Biochemist: The target is an HTH HARE-type domain-containing protein from Clupeocephala.

Its sequence is: MKDKQKRKKERTWAEAARMVLENFSDAPMTPKQILHVIQTKGLKEMRGTAPLACLVTMLHSQVRGDRVKNSIFFKLPGRMSLFTLKVL

The starting minibinder is: SIEEVERLFEELEDRFNRGEDMEEAVERLIRALDRLAGGREAVEFPIEIAEYIREAIQLGDRAEVAEFLALLREMLADVRRMIEAEENN

In silico complex, binder last:
């Protein structure tokens, strides 16, 4: 049955990053660190090339522009790109 | 200036497309972005993306370089629109 493989919904990059920051980390993380956990824990299927760029694109869209006020992500100020979940 | 940043970005893209060494070109671009920033938060994200490009170049990951170049192009277009809006006020 070829169609059975299409019933499962694929986890988004945002959902995978949230899972990492919420469940697998005690501290803010860089996008590279987040991606490493996503890959090792199998939190998202790696479909195409350039997964780091995909993750970075998602994170920056969530911490700038119109999405900032509704985003669960927070980027720490400074030169190092550290992300965490908003508190409270 | 934004014009200088755009010229340096185009040089970086040209080198990427021709398979030429990109390390000096990306460093020049980062320095030009730093000068353009002058305390503007909106330029911090383009600087960060340029730094990801530099890292991807060092790792030889052409797929990551290509995707970050596309993202940076979009961000620079946004920066130009912001600067032009400021000048029209």
């Amino acid at each position: 049955m070829k169609d059975k493989q299409k019933r499962k919904k694929e986890r988004t990059w945002a959902e995978a990053a949230r899972m990492v920051l919420e469940n697998f980390s005690d501290a803010p993380m860089t996008p590279k660190q987040i991606l490493h956990v996503i890959q090792t824990k199998g939190l998202k299927e790696m479909r195409g090339t350039a997964p780091l760029a995909c993750l970075v694109t998602m994170l920056h869209s969530q911490v700038r522009g119109d999405r900032v006020k509704n985003s669960i992500f927070f980027k720490l100020p400074g030169r190092m790109s550290l992300f965490t979940l908003k508190v409270l | 200036s934004i014009e200088e940043v755009e010229r340096l970005f185009e040089e970086l893209e040209d080198r990427f497309n021709r398979g030429e060494d990109m390390e000096e070109a990306v460093e020049r671009l980062i320095r030009a972005l730093d000068r353009l920033a002058g305390g503007r938060e909106a330029v911090e994200f383009p600087i960060e993306i340029a730094e990801y490009i530099r890292e991807a170049i060092q790792l030889g990951d052409r797929a990551e370089v290509a995707e970050f170049l596309a993202l940076l192009r979009e961000m620079l277009a946004d920066v130009r629109r912001m600067i032009e809006a400021e000048e029209n006020n």

Structural biologist: All structures and binding outcomes here are computed predictions, with nothing measured experimentally.

Biochemist: The first mutant is Glu48→Leu, in binder helix 3, where the glutamate hydrogen-bonds to target His60 and Ser81. How does it compare with the start, our baseline?

Structural biologist: It is predicted to bind worse, and no reliable binding arrangement emerges. Leucine's side chain cannot form those hydrogen bonds, which probably help position the helix.

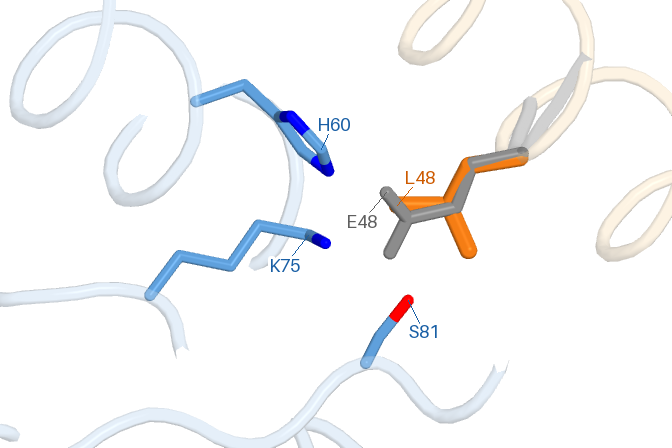
Glu48→Leu is overlaid on the baseline pose, with the old side chain gray, the new one orange, and target His60, Lys75 and Ser81 blue. Each close-up shows one of several predicted models, with close polar atoms joined by dashes; some don't hold up in repeat predictions, and the text doesn't count them.

Biochemist: One turn along, binder Tyr52 rests against target Val56. What does Tyr52→Val do?

Structural biologist: The change is computed to be unfavorable, leaving the binder's placement uncertain. Valine is hydrophobic, but likely too short to cover the surface that the ring reaches.

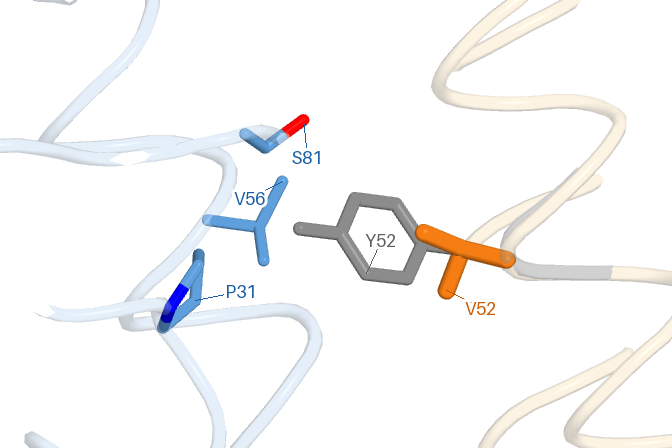
Tyr52→Val is overlaid on the baseline pose near target Pro31, Val56 and Ser81.

Biochemist: Glu23, in binder helix 2, has no consistent contact with the target. What about Glu23→Ile?

Structural biologist: It is predicted to be neutral. Isoleucine finds no partner either, as expected for a position away from the interface, and the baseline keeps its glutamate.

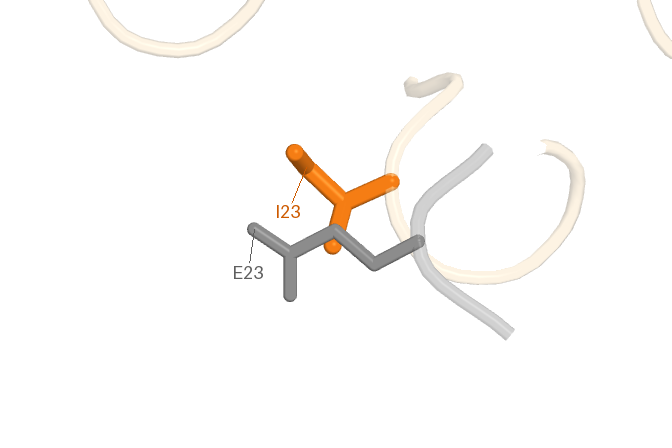
Glu23→Ile is shown with no target residue close enough to draw.

Biochemist: In binder helix 4, Glu64 lies against target Ala50 and Leu52 and hydrogen-bonds to the backbone of Leu52 and Ala53. How does Glu64→Phe fare?

Structural biologist: This mutant is expected to be a weaker binder, with no well-defined pose. Those target residues lie near the start of a helix, where exposed backbone NH groups suit a carboxylate. A phenyl ring presumably cannot take over that role.

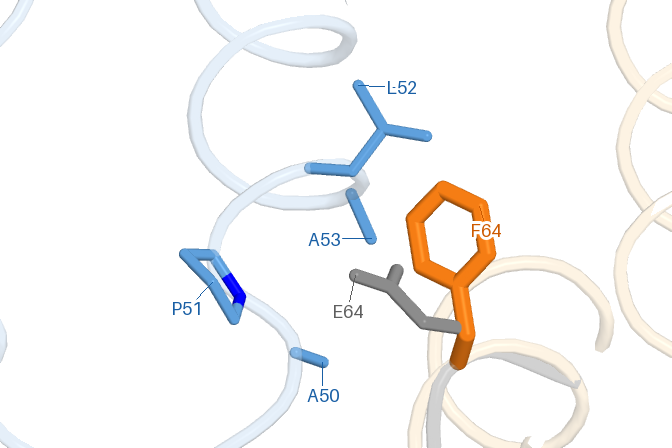
Glu64→Phe is overlaid on the baseline pose beside target Ala50, Pro51, Leu52 and Ala53.

Biochemist: Ala56, in binder helix 3, makes no regular contact with the target. What happens with Ala56→Tyr?

Structural biologist: The modelled interface improves, and this mutant becomes the baseline. The tyrosine reaches target Leu52, probably burying hydrophobic surface that alanine's methyl group leaves open.

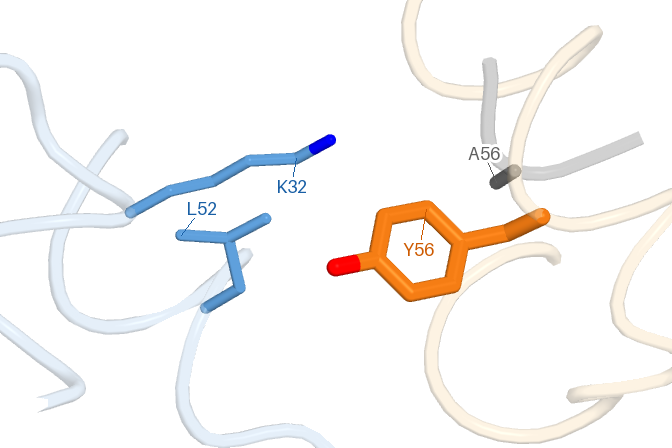
Ala56→Tyr is shown with target Lys32 and Leu52.

Biochemist: Next door, binder Glu55 forms a salt bridge with target Lys32. What is the effect of Glu55→Leu?

Structural biologist: It is predicted to be strongly deleterious, and the binder can no longer be placed with confidence. Leucine offers the lysine no negative charge, which suggests that charge pairing matters here.

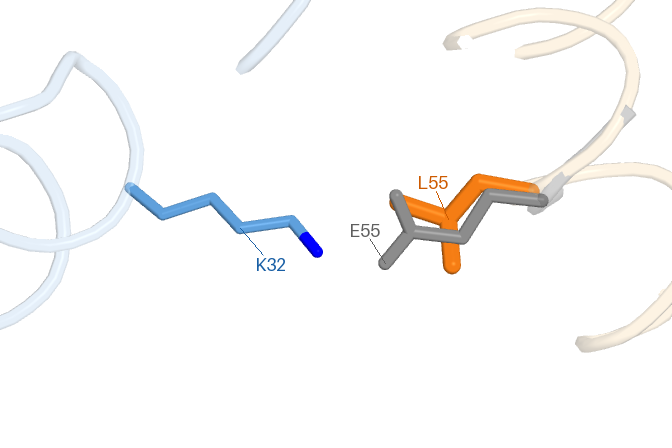
Glu55→Leu is overlaid on the baseline pose next to target Lys32.

Biochemist: Earlier in the same helix, binder Glu44 has no settled partner on the target. And Glu44→Tyr?

Structural biologist: That is computed to be favorable, so it joins Tyr56 in the baseline. The ring lies against Gly78 and Arg79 in a target loop, while binder Asp78 gains a salt bridge to target Arg64. Glycine leaves its backbone accessible, which may suit a flat aromatic group.

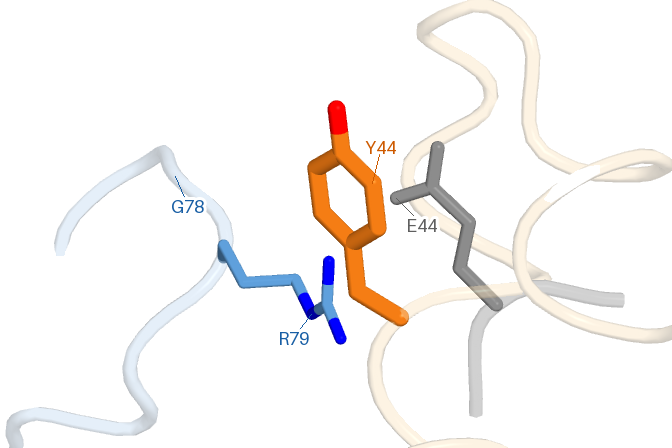
Glu44→Tyr is shown with target Gly78 and Arg79.

Biochemist: With that tyrosine against target Gly78 and Arg79, what does Tyr44→Lys give?

Structural biologist: The mutant is predicted to bind far worse, without a dependable pose, so Tyr44 stays. Lysine removes the ring and would bring positive charge near target Arg79 and Lys75; both effects may contribute.

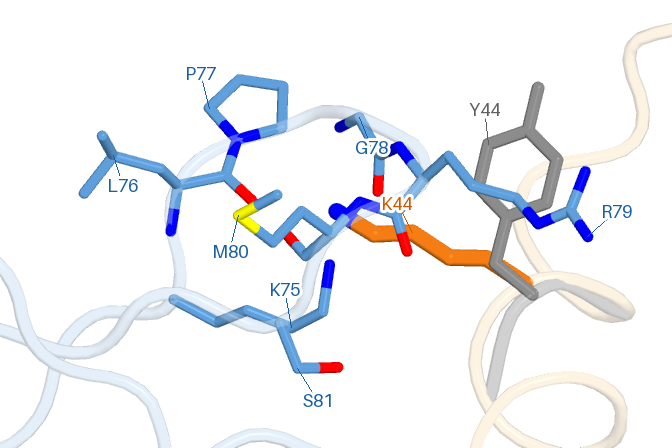
Tyr44→Lys is overlaid on the baseline pose beside the target stretch from Lys75 to Ser81.

Biochemist: Glu67, in binder helix 4, sits against target Ala50 and Ala53. How does Glu67→Gly turn out?

Structural biologist: It is predicted to be beneficial and is carried into the baseline. Glycine only grazes target Ala53, so the contacts offer no clear explanation. Perhaps removing the glutamate avoids holding an unpaired charge against two nonpolar residues.

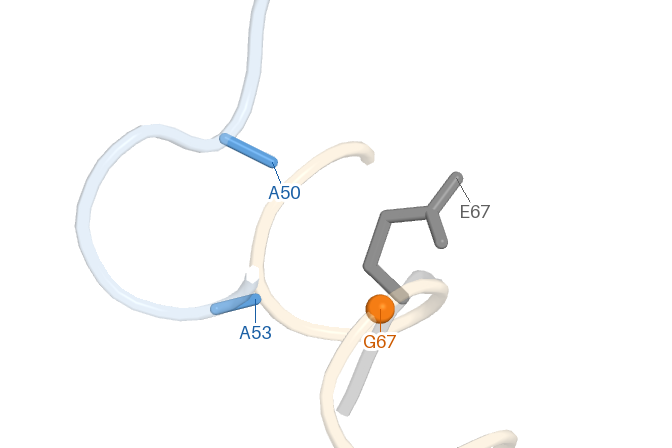
Glu67→Gly is shown with target Ala50 and Ala53.

Biochemist: Binder Glu64 still touches target Ala50 and Leu52 and bonds to the backbone of Leu52 and Ala53. What about Glu64→Leu?

Structural biologist: The modelled interface deteriorates sharply. Leucine touches all three residues but loses the hydrogen bonds, and packing apparently cannot replace them. Elsewhere, binder Glu41 gains a salt bridge to target Lys75, while target Ser81 loses its packing with binder Phe45 and its backbone hydrogen bond with binder Glu48.

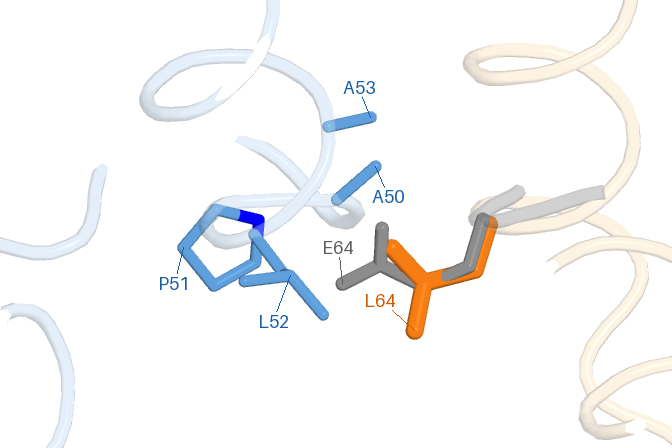
Glu64→Leu is shown with target Ala50, Pro51, Leu52 and Ala53.

Biochemist: Binder Tyr56 leans on target Leu52. What follows from Tyr56→Val?

Structural biologist: This mutant is expected to be a weaker binder. Valine has no consistent target contact, much like the original alanine, so hydrophobic character seems insufficient without reach.

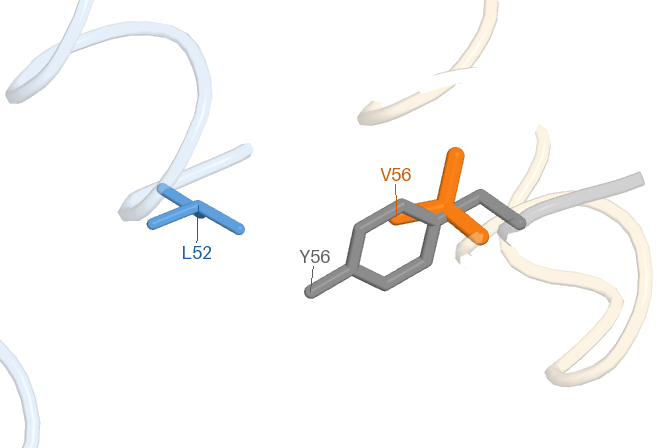
Tyr56→Val is shown with target Leu52.

Biochemist: Phe68, in binder helix 4, covers target Leu52, Ala53 and Val56. How does Phe68→Val compare?

Structural biologist: It is predicted to bind about as well, and the baseline keeps Phe68. Valine touches only target Ala53, and binder Phe45 loses contact with target Val56. However, binder Ile49 now meets that valine, binder Glu41 pairs with target Lys75, and binder Asp78 hydrogen-bonds to target His60. These gains may offset the losses.

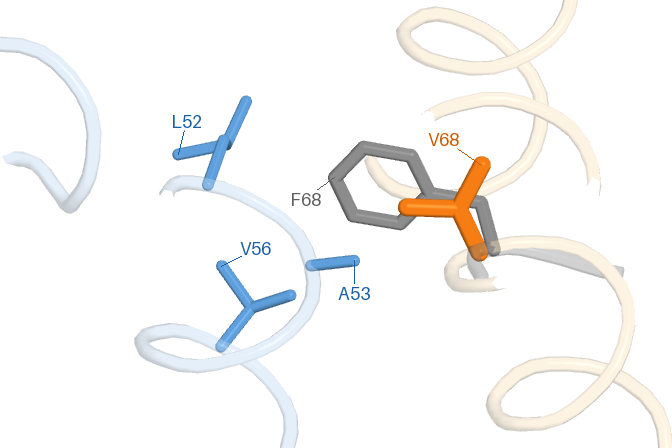
Phe68→Val is shown with target Leu52, Ala53 and Val56.

Biochemist: Back at binder Glu64, with its hydrogen bonds to the target backbone at Leu52 and Ala53, what does Glu64→Arg do?

Structural biologist: It is computed to be highly unfavorable. The arginine instead touches target Thr49 and bonds to its backbone. Binder Glu41, Ile47 and Tyr52 gain contacts with target Lys75, Arg79 and Val56, respectively, but binder Phe45 and Glu48 lose contacts with target Ser81. Like phenylalanine and leucine, arginine lacks a side-chain acceptor for backbone NH groups, probably their shared problem.

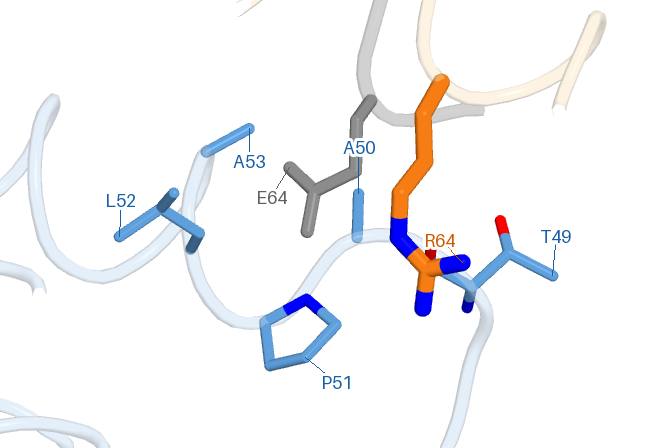
Binder Glu64→Arg is shown with the target stretch from Thr49 to Ala53.

Biochemist: Farther along helix 4, binder Asp78 has its salt bridge to target Arg64. What about Asp78→Glu?

Structural biologist: The change is predicted to be neutral and is not kept. Glutamate preserves the bridge, rests against the arginine and adds a hydrogen bond to target His60. Either acid seems to serve, and the extra contacts bring no evident advantage.

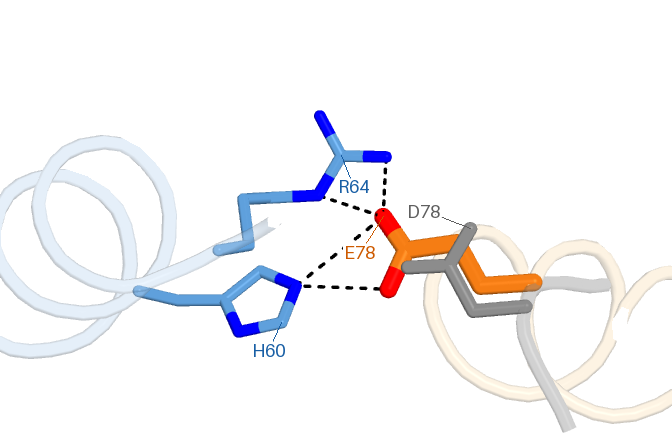
Asp78→Glu is shown with target His60 and Arg64.

Biochemist: Ala63, in binder helix 4, just brushes target Thr49 and Ala50. How does Ala63→Tyr fare?

Structural biologist: The modelled interface is about as good as before, so alanine stays. Tyrosine settles against target Thr49, but this loop contact may be too exposed to add much.

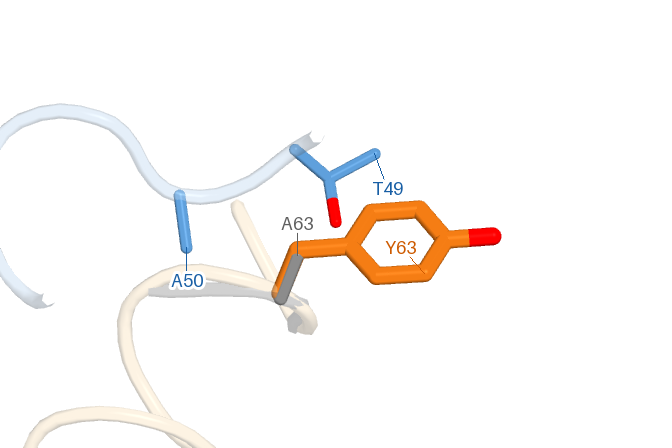
Ala63→Tyr is shown with target Thr49 and Ala50.

Biochemist: Returning to binder Tyr56 and its contact with target Leu52, what happens with Tyr56→Ile?

Structural biologist: The mutant is expected to be a much weaker binder. Isoleucine makes no lasting target contact, and binder Tyr52 also loses touch with target Leu52. Alongside alanine and valine, this suggests that the site needs the ring's reach, which may also support the neighboring tyrosine.

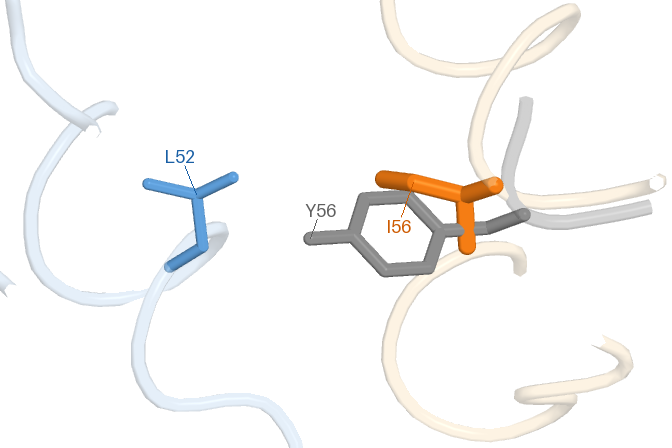
Tyr56→Ile is shown with target Leu52.

Biochemist: Glu41, in binder helix 3, touches target Pro77 and hydrogen-bonds to the backbone of target Gly78. And Glu41→Asn?

Structural biologist: Predicted binding is essentially unchanged, and the baseline stays. Asparagine gives up the proline contact but keeps the backbone bond, so a neutral polar group appears sufficient.

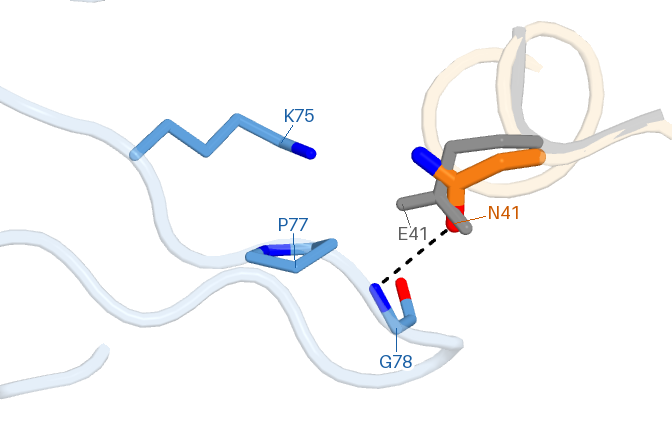
Glu41→Asn is shown with target Lys75, Pro77 and Gly78.

Biochemist: At binder Ala63, lightly touching target Thr49 and Ala50, what does Ala63→Trp give?

Structural biologist: It is predicted to be neutral and is not carried forward. Tryptophan lies against target Thr49 as tyrosine does, suggesting that this position has room for bulk but gains little from it.

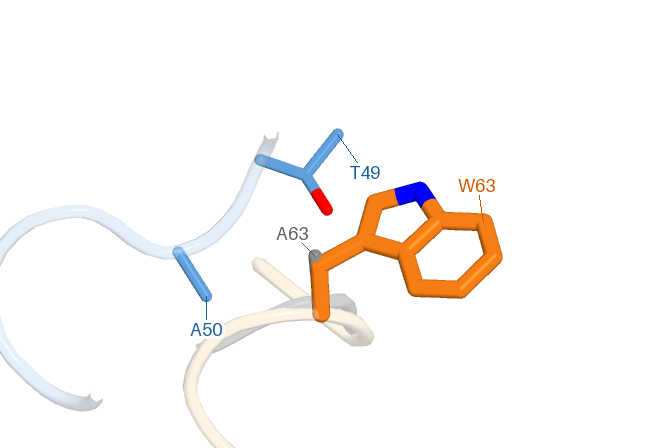
Ala63→Trp is shown with target Thr49 and Ala50.

Biochemist: Binder Glu55 pairs with target Lys32 in a salt bridge. How does Glu55→Asp compare?

Structural biologist: It is predicted to bind similarly, and Glu55 stays. The shorter aspartate only skims the lysine, and binder Tyr52 loses contact with target Leu52. Given the result with leucine, a nearby negative charge may matter more than a close salt bridge.

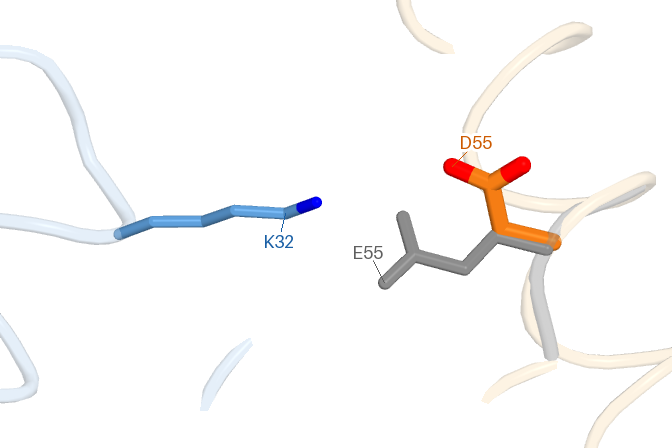
Glu55→Asp is shown with target Lys32.

Biochemist: Which design comes out best overall?

Structural biologist: The baseline carrying Glu44→Tyr, Ala56→Tyr and Glu67→Gly. It is predicted to bind far better than the start, with a confidently modelled interface.

Its sequence is: SIEEVERLFEELEDRFNRGEDMEEAVERLIRALDRLAGGREAVYFPIEIAEYIREYIQLGDRAEVAGFLALLREMLADVRRMIEAEENN

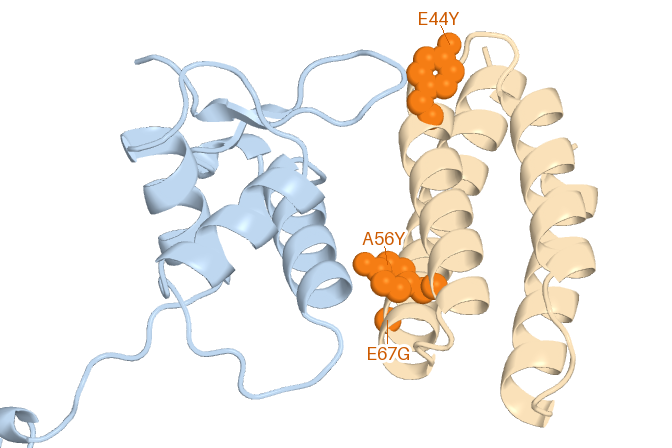
The final complex shows the target in pale blue and the binder in pale orange, with side chains that differ from the start as orange spheres.

Biochemist: What does this target want from a binder?

Structural biologist: The predictions favor well-placed acids and aromatic rings along binder helices 3 and 4. Among the binder's acids, Glu64 bonds to the target backbone at Leu52 and Ala53, Glu48 bonds to target Ser81, and either glutamate or aspartate at position 55 faces target Lys32. Among its rings, Tyr44 meets the target loop at Arg79, while Tyr52 and Tyr56 cover target Leu52. Glycine is favored over glutamate at binder position 67.

Binder Phe45, Leu71 and Met75 add packing around target Val56 and His60, and binder Asp34 and Glu74 pair with target Arg79 and Arg64, respectively, though no mutant tests them. Binder positions 41, 63, 68 and 78 tolerate the alternatives tried.

For the binder, the predictions argue against hydrophobic replacements for the acids at 48, 55 and 64, positive charges at 44 and 64, and short branched side chains in place of the tyrosines at 52 and 56.